Engineer: How does a binder grip a site where exposed hydrophobic side chains sit among charges of both signs? The target is a DUF2087 domain-containing protein from Fusibacter ferrireducens, and the binder is a 90-residue minibinder.

Target sequence: MQQGIERFLDEEGKLKLWPAKKAVQEQIYAHLAQKFTPGRDYTEHEVNAILASWHTFGDLFLLRRGLIESGWLLRERNGSRYWRNPERNEEQA

Starting design: SREERKVRRARDEVRDMLIEEQNDLKKQPKQVRRYFFRAVERTAGGNERLKRRLLKALLEVLEEEYEKSKDPEVRRAIREFIRAVKERLQ

Co-folded model of the target and the binder:
């Protein structure tokens, strides 16, 4: 499942580079989504903390926006609550 | 025309994102600007005339949101964003 993105990760599994190709970006979003527990609610601060733990280049907005636009995460319109999209929790290797 | 529809759709999307992402606009303004400029490059696809039209549309939306905002931090972030767009239009 994640073999196509290994070159974009460091030795600790943190995302160190952002790919240009959308197909690879989608694989990265799927990878990052796995760091969130299905059925659990998160504040925006908690989402940011998880993303900060799993990438090195300091672009939280890129990653969080991508998770929302890809449909891996859902949120309240005001950003008060985030959660894994139940319709995508079944997509595993 | 197809370009006119692309620009109109992009204008609406930018407006919605600026409203939704006010916290990041204040706290992470460079990341927000980078995201929008990457989106302009992708949508333009190398078409310089379309790129300029998209940048002008972004500028118009930013000016609208500047006038609407009462939050000094948001207004400052938008002013810096406007400056960055104008630099790209030179």
């Amino acid at each position: 499942m994640q073999q196509g993105i290994e070159r974009f990760l460091d030795e600790e599994g943190k995302l160190k580079l952002w790919p240009a190709k959308k197909a690879v970006q989608e694989q990265i979003y799927a990878h990052l989504a796995q760091k969130f527990t299905p059925g659990r609610d998160y504040t925006e601060h908690e989402v940011n903390a998880i993303l900060a733990s799993w990438h090195t280049f300091g672009d939280l907005f890129l990653l969080r926006r991508g998770l929302i636009e890809s449909g891996w995460l859902l949120r309240e319109r005001n950003g008060s609550r985030y959660w894994r999209n139940p319709e995508r929790n079944e997509e595993q290797a | 025309s197809r370009e006119e529809r692309k620009v109109r759709r992009a204008r609406d999307e930018v407006r919605d994102m600026l409203i939704e992402e006010q916290n990041d606009l204040k706290k992470q303004p460079k990341q927000v600007r980078r995201y929008f400029f990457r989106a302009v490059e992708r949508t333009a696809g190398g078409n310089e005339r379309l790129k300029r039209r998209l940048l002008k549309a972004l500028l118009e939306v930013l000016e609208e949101e500047y006038e609407k905002s009462k939050d000094p931090e948001v207004r400052r972030a938008i002013r810096e964003f406007i400056r960055a767009v104008k630099e790209r239009l030179q």

Analyst: It has to cover the target's F61 and L62 while accommodating basic R64, R65 and R75 and acidic E44, D59 and E69. Every structure and binding effect here is computed, not measured.

Engineer: In the binder's first helix, M17 rests against the target's R65, and E20 forms salt bridges with R65 and R75. Predict the consequence of M17→F with E20→G for target engagement.

Analyst: Probably much weaker engagement, with no reliable placement of the binder. Glycine removes a carboxylate and tends to destabilize helices, while phenylalanine adds rigid bulk. Either could be responsible.

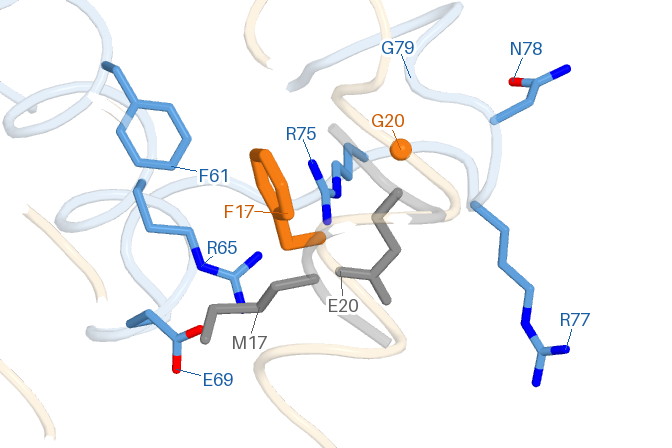
M17→F and E20→G near the target's R65 and R75, with old side chains gray, new ones orange and target residues blue. Each close-up shows one of several predicted models, with close polar atoms joined by dashes; the text goes by what most predictions agree on, which may be fewer bonds.

Engineer: In the binder's third helix, Q31 hydrogen-bonds to the target backbone at G58, L60 and F61. Binder Y35 lies against the target's F61, L62 and R65 and hydrogen-bonds to E69. In what direction, if any, would Q31→L with Y35→T move binding?

Analyst: Sharply downward, by prediction, and the binding geometry becomes uncertain. Leucine cannot make those hydrogen bonds and threonine covers far less than a ring, though their effects can't be separated.

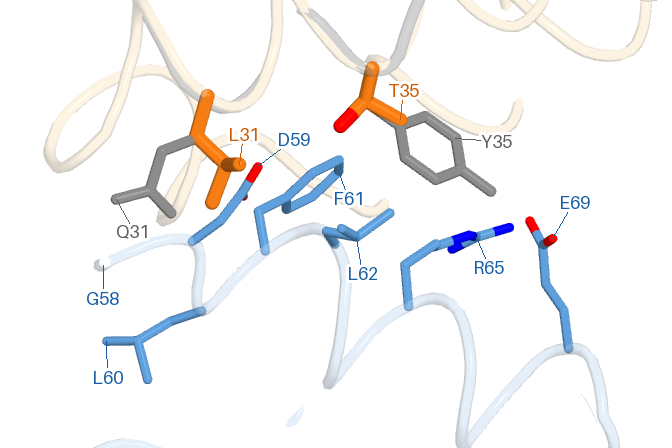
Q31→L and Y35→T, overlaid on the earlier pose, beside target residues G58 to L62, R65 and E69.

Engineer: Binder Q28, in a loop, has no lasting target contact, while Q31 bonds to the target backbone. Is complex formation favoured or disfavoured by Q28→W with Q31→Y?

Analyst: Disfavoured in the prediction, with no dependable pose. Tyrosine may be unable to reproduce the amide's bonds, but the tryptophan could also interfere.

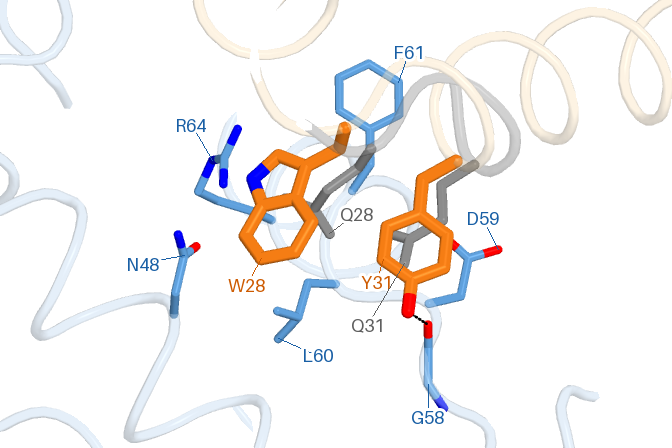
Q28→W and Q31→Y with the target's N48, G58 to F61 and R64.

Engineer: Along the binder's third helix, A39 makes no steady contact and R42 only grazes the target's K22. What's the binding verdict on A39→R with R42→Q?

Analyst: Favorable: stronger predicted binding, making this the best design so far. Binder R39 forms a salt bridge with the target's E69, and Q42 brushes K22 and Q25. Both the new charge pair and the removal of a positive charge near a lysine could help.

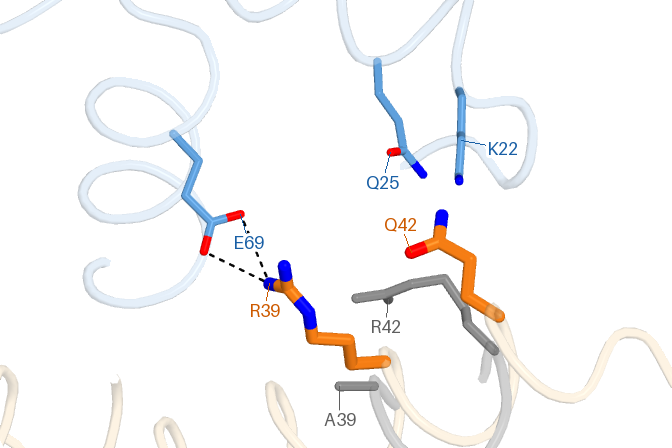
A39→R and R42→Q with the target's K22, Q25 and E69.

Engineer: On the same helix, binder R38 forms a salt bridge with the target's D59. Predict the consequence of R38→Y.

Analyst: Probably weaker engagement. The tyrosine hydrogen-bonds to the target's W18 and Q25 and leans on L62, and binder E21 gains a bridge to the target's R64. These gains apparently fail to replace the charge pair with D59.

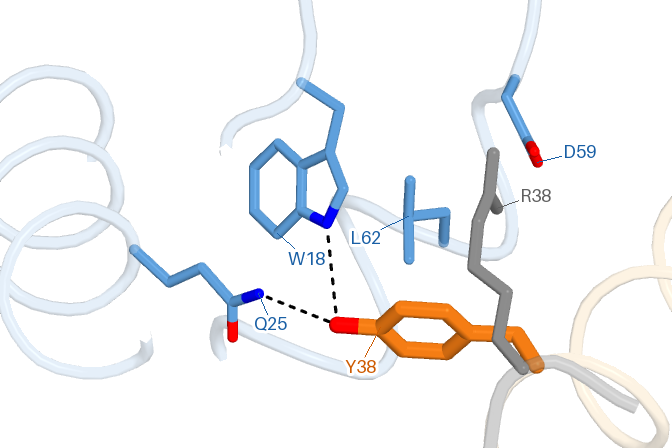
R38→Y with the target's W18, Q25, D59 and L62.

Engineer: Binder E21, in a loop, touches the target's F61 and pairs with R65 and R75. Binder Q42 skims the target's K22 and Q25. Which way, if any, would E21→Q with Q42→S move binding?

Analyst: Downward, as modelled. Q21 keeps the F61 contact and hydrogen-bonds to R65, but its salt bridges are gone, and S42 merely brushes K22. The target's R65 trades binder E20 for D16, and its E69 loses binder Y35 and R39. That wider rearrangement may be the cost, and neither mutation can be singled out.

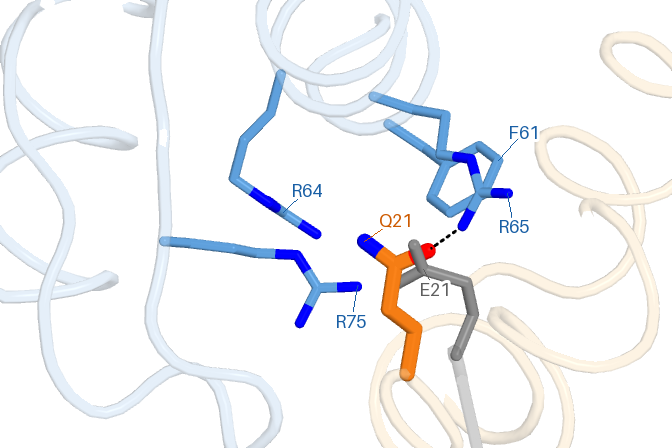
E21→Q with the target's F61, R64, R65 and R75.

Engineer: Binder Q31 sits against the target's D59 as it bonds to the neighbouring backbone. Is complex formation favoured or disfavoured by Q31→V alone?

Analyst: Strongly disfavoured, the prediction says. Valine makes only glancing contact with D59 and F61, and new salt bridges to the target's R64 and R77 don't compensate. Backbone polar groups need partners when they are covered, and a short nonpolar side chain offers none, which likely explains the drop.

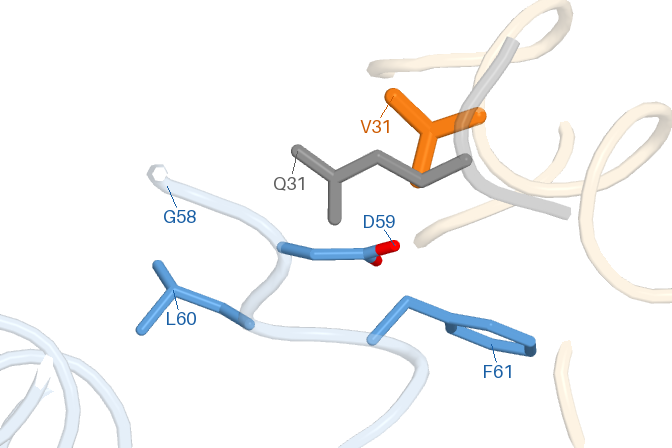
Q31→V with the target's G58, D59, L60 and F61.

Engineer: Binder Y35 covers the target's F61, L62 and R65, with its hydroxyl reaching E69. What's the verdict on Y35→I?

Analyst: Very unfavorable: much weaker predicted binding, and no trustworthy pose. Hydrophobicity alone seems insufficient here. Branched isoleucine probably cannot span the surface that a flat ring covers.

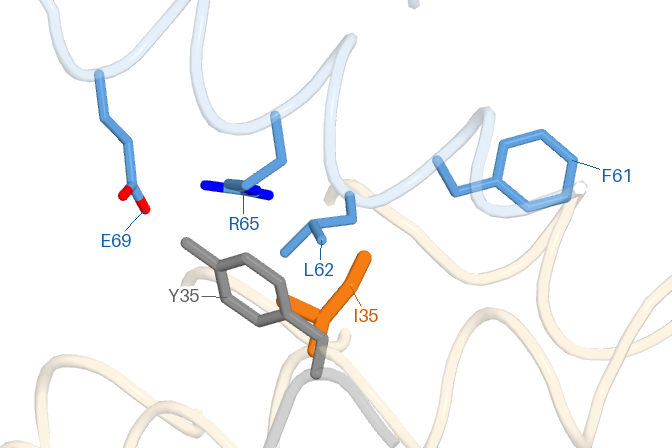
Y35→I with the target's F61, L62, R65 and E69.

Engineer: Binder Y35 and R39 both engage the target's E69, by a hydrogen bond and a salt bridge respectively. Predict the consequence of Y35→F with R39→F.

Analyst: Probably far weaker engagement, and the binder finds no convincing position. The ring at 35 survives, but E69 is offered nonpolar rings in place of its polar partners. That may be the penalty, although the pair doesn't reveal which mutation matters.

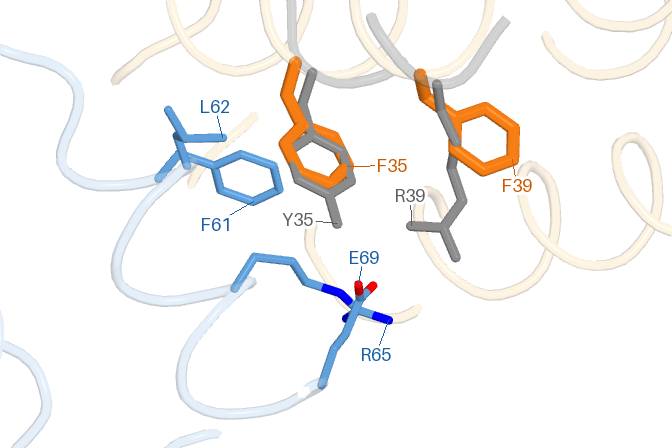
Y35→F and R39→F with the target's F61, L62, R65 and E69.

Engineer: Binder E21 still contacts the target's F61, R65 and R75. In what direction, if any, would E21→R move binding?

Analyst: No direction; predicted binding stays about put, and the mutation isn't kept. R21 lies near the target's like-charged R64 and R75 but forms a salt bridge with E44. Binder D16 replaces E20 at the target's R65, while Q31 and Y35 each lose some hydrogen bonding. With both charges available nearby, gains and losses may cancel.

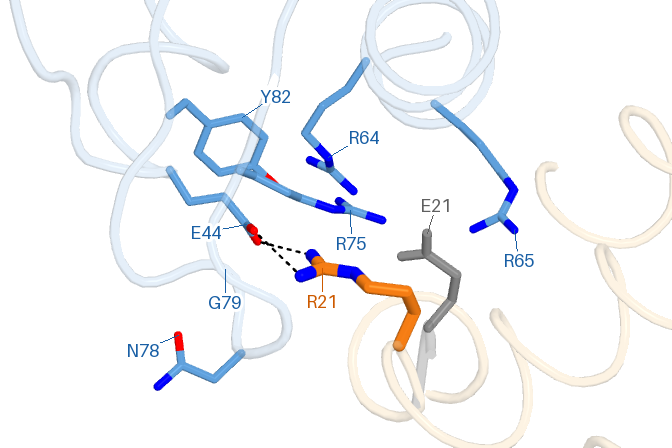
E21→R with the target's E44, R64, R65 and R75.

Engineer: Starting from that same glutamate and its bridges to the target's R65 and R75, is complex formation favoured or disfavoured by E21→D?

Analyst: Favoured in the prediction, and this becomes the best design so far. D21 keeps those contacts and adds the target's R64, despite sitting near acidic E44. Binder D16 pairs with the target's R77 and M17 settles against F61. However, the target's E69 loses its bonds to binder Y35 and R39 and now has binder E13 close by. The shorter side chain may seat this region more snugly against the arginines.

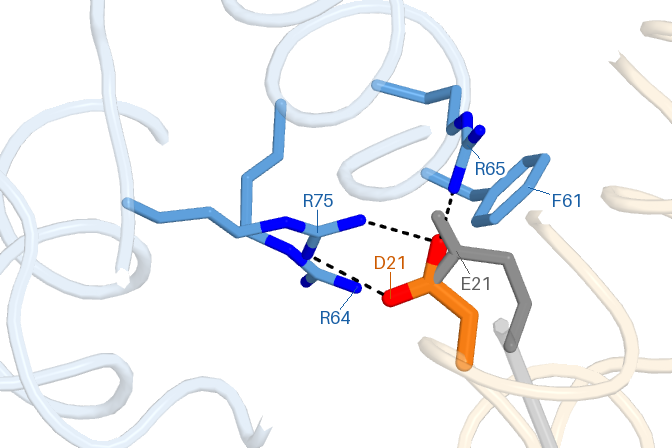
E21→D with the target's F61, R64, R65 and R75.

Engineer: Binder F36, in the third helix, presses against the target's F61. What's the binding verdict on F36→L?

Analyst: Unfavorable: weaker predicted binding. Leucine holds no steady target contact, and binder D21 loses its bridge to the target's R64. The larger ring probably helps complete the enclosure around F61.

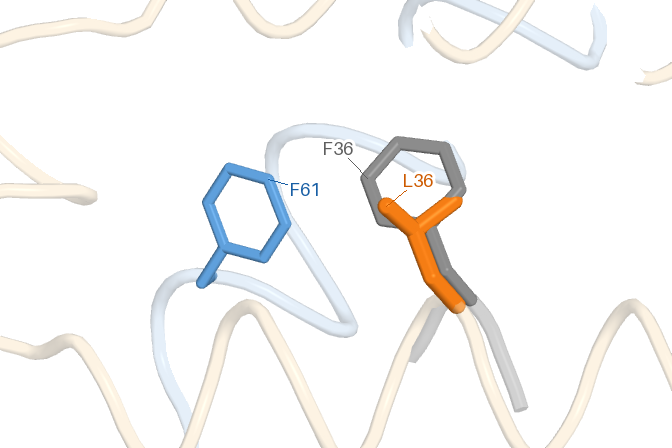
F36→L with the target's F61.

Engineer: Binder E13, in the first helix, lies against the target's like-charged E69. Binder Y35 covers the target's F61, L62 and R65, now without a hydrogen bond to E69. Predict the consequence of E13→A with Y35→F.

Analyst: Probably stronger engagement, so both mutations join the best design so far. A13 just brushes the target's R65, F35 keeps the ring contacts and also touches E69, and binder R39 regains its bridge to E69. Relieving repulsion may help, and the hydroxyl appears dispensable here, but the credit can't be divided. The earlier loss with Y35→F came in a different background that also gave up R39.

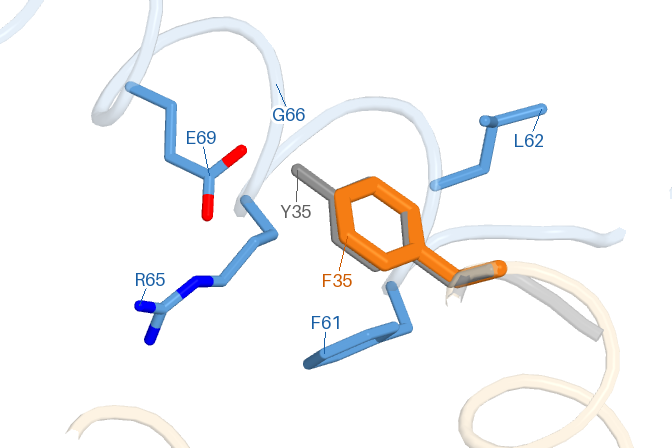
Y35→F with the target's F61, L62, R65, G66 and E69.

Engineer: Binder F35 now spans the target's F61, L62, R65 and E69, and binder Q42 hydrogen-bonds to the target's Q25. Which way, if any, would F35→Q with Q42→K move binding?

Analyst: Steeply downward in the prediction, with no credible pose. Losing the ring fits the other results at 35, though restoring a positive charge near the target's K22 could contribute.

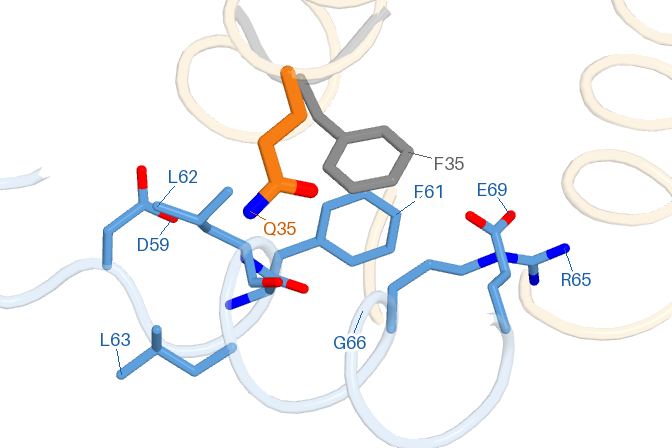
F35→Q, overlaid on the earlier pose, with the target's F61, L62, R65 and E69.

Engineer: Binder V32, in the third helix, nestles against the target's F61. Is complex formation favoured or disfavoured by V32→M?

Analyst: Heavily disfavoured, as computed. Methionine still touches F61, while binder F35 loses contact with the target's E69. The longer chain may crowd a tight spot, but the contacts don't explain so large a drop.

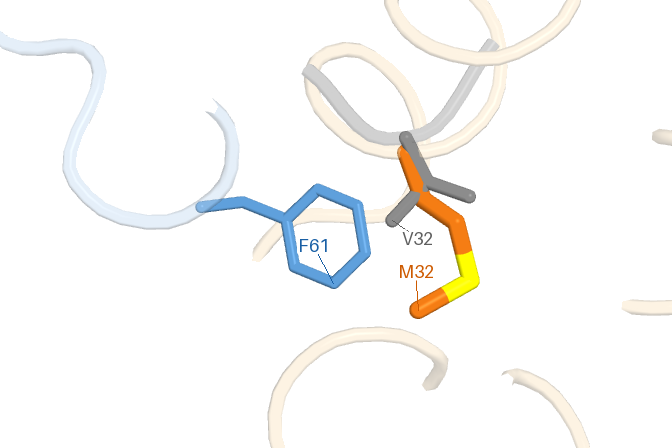
V32→M with the target's F61.

Engineer: Binder N47 is in a loop with no persistent target contact. What's the verdict on N47→D?

Analyst: Indifferent: no real change in predicted binding, and it isn't carried forward. Aspartate finds no steady partner either, so the added charge probably has little to act on.

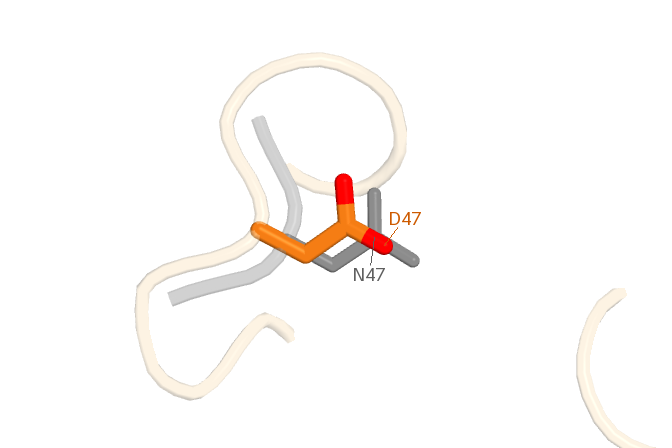
N47→D, with no target residue close enough to be drawn.

Engineer: Binder Q31 retains its hydrogen bonds to the target backbone at G58, L60 and F61, and its contact with D59. Predict the consequence of Q31→M.

Analyst: Probably weaker engagement. Methionine still rests on D59 but makes none of those bonds, and binder F35 slips off the target's E69. Similar length may explain why it loses less than valine did, yet the amide seems to be what this position needs.

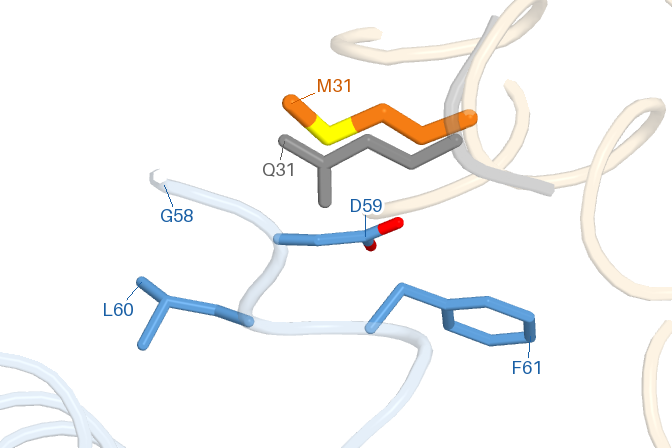
Q31→M with the target's G58, D59, L60 and F61.

Engineer: Which design is best overall?

Analyst: The one carrying E13→A, E21→D, Y35→F, A39→R and R42→Q. It is predicted to bind far better than the start, and its modelled interface is confident.

Final design: SREERKVRRARDAVRDMLIEDQNDLKKQPKQVRRFFFRRVEQTAGGNERLKRRLLKALLEVLEEEYEKSKDPEVRRAIREFIRAVKERLQ

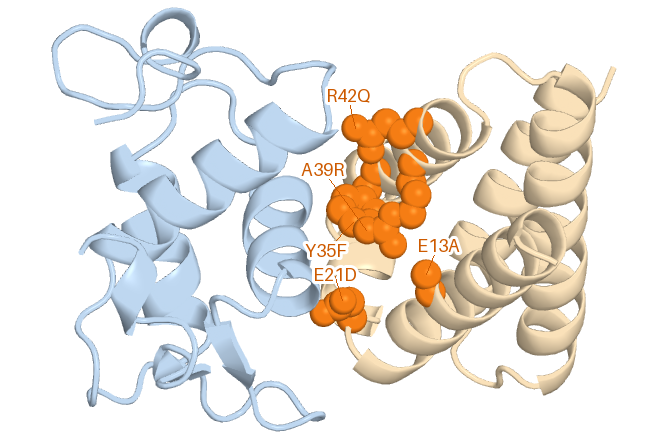
The whole final complex, with the target pale blue, the binder pale orange and side chains that differ from the start as orange spheres.

Engineer: What does this target want from a binder?

Analyst: The predictions favor a close hydrophobic fit around the target's F61, supplied by binder M17, a compact V32 and aromatic rings at 35 and 36. They also favor glutamine at binder position 31, whose amide satisfies the target's exposed backbone.

Around that core, they favor matched charges. Binder D16, E20, D21 and D24 face the target's R64, R65, R75 and R77, with aspartate the best residue tried at 21. Binder R34 pairs with the target's D59 and R39 with E69, while neutral Q42 bonds to Q25. Arginine is also preferred over tyrosine at binder position 38, although it shows no steady contact in the final model.

They argue against replacing the binder's amide at 31, removing the rings at 35 or 36, or lengthening the side chain at 32. More tentatively, since those mutations came in pairs, avoid an acid beside the target's E69, a base beside its K22, or leaving E69 without a polar partner.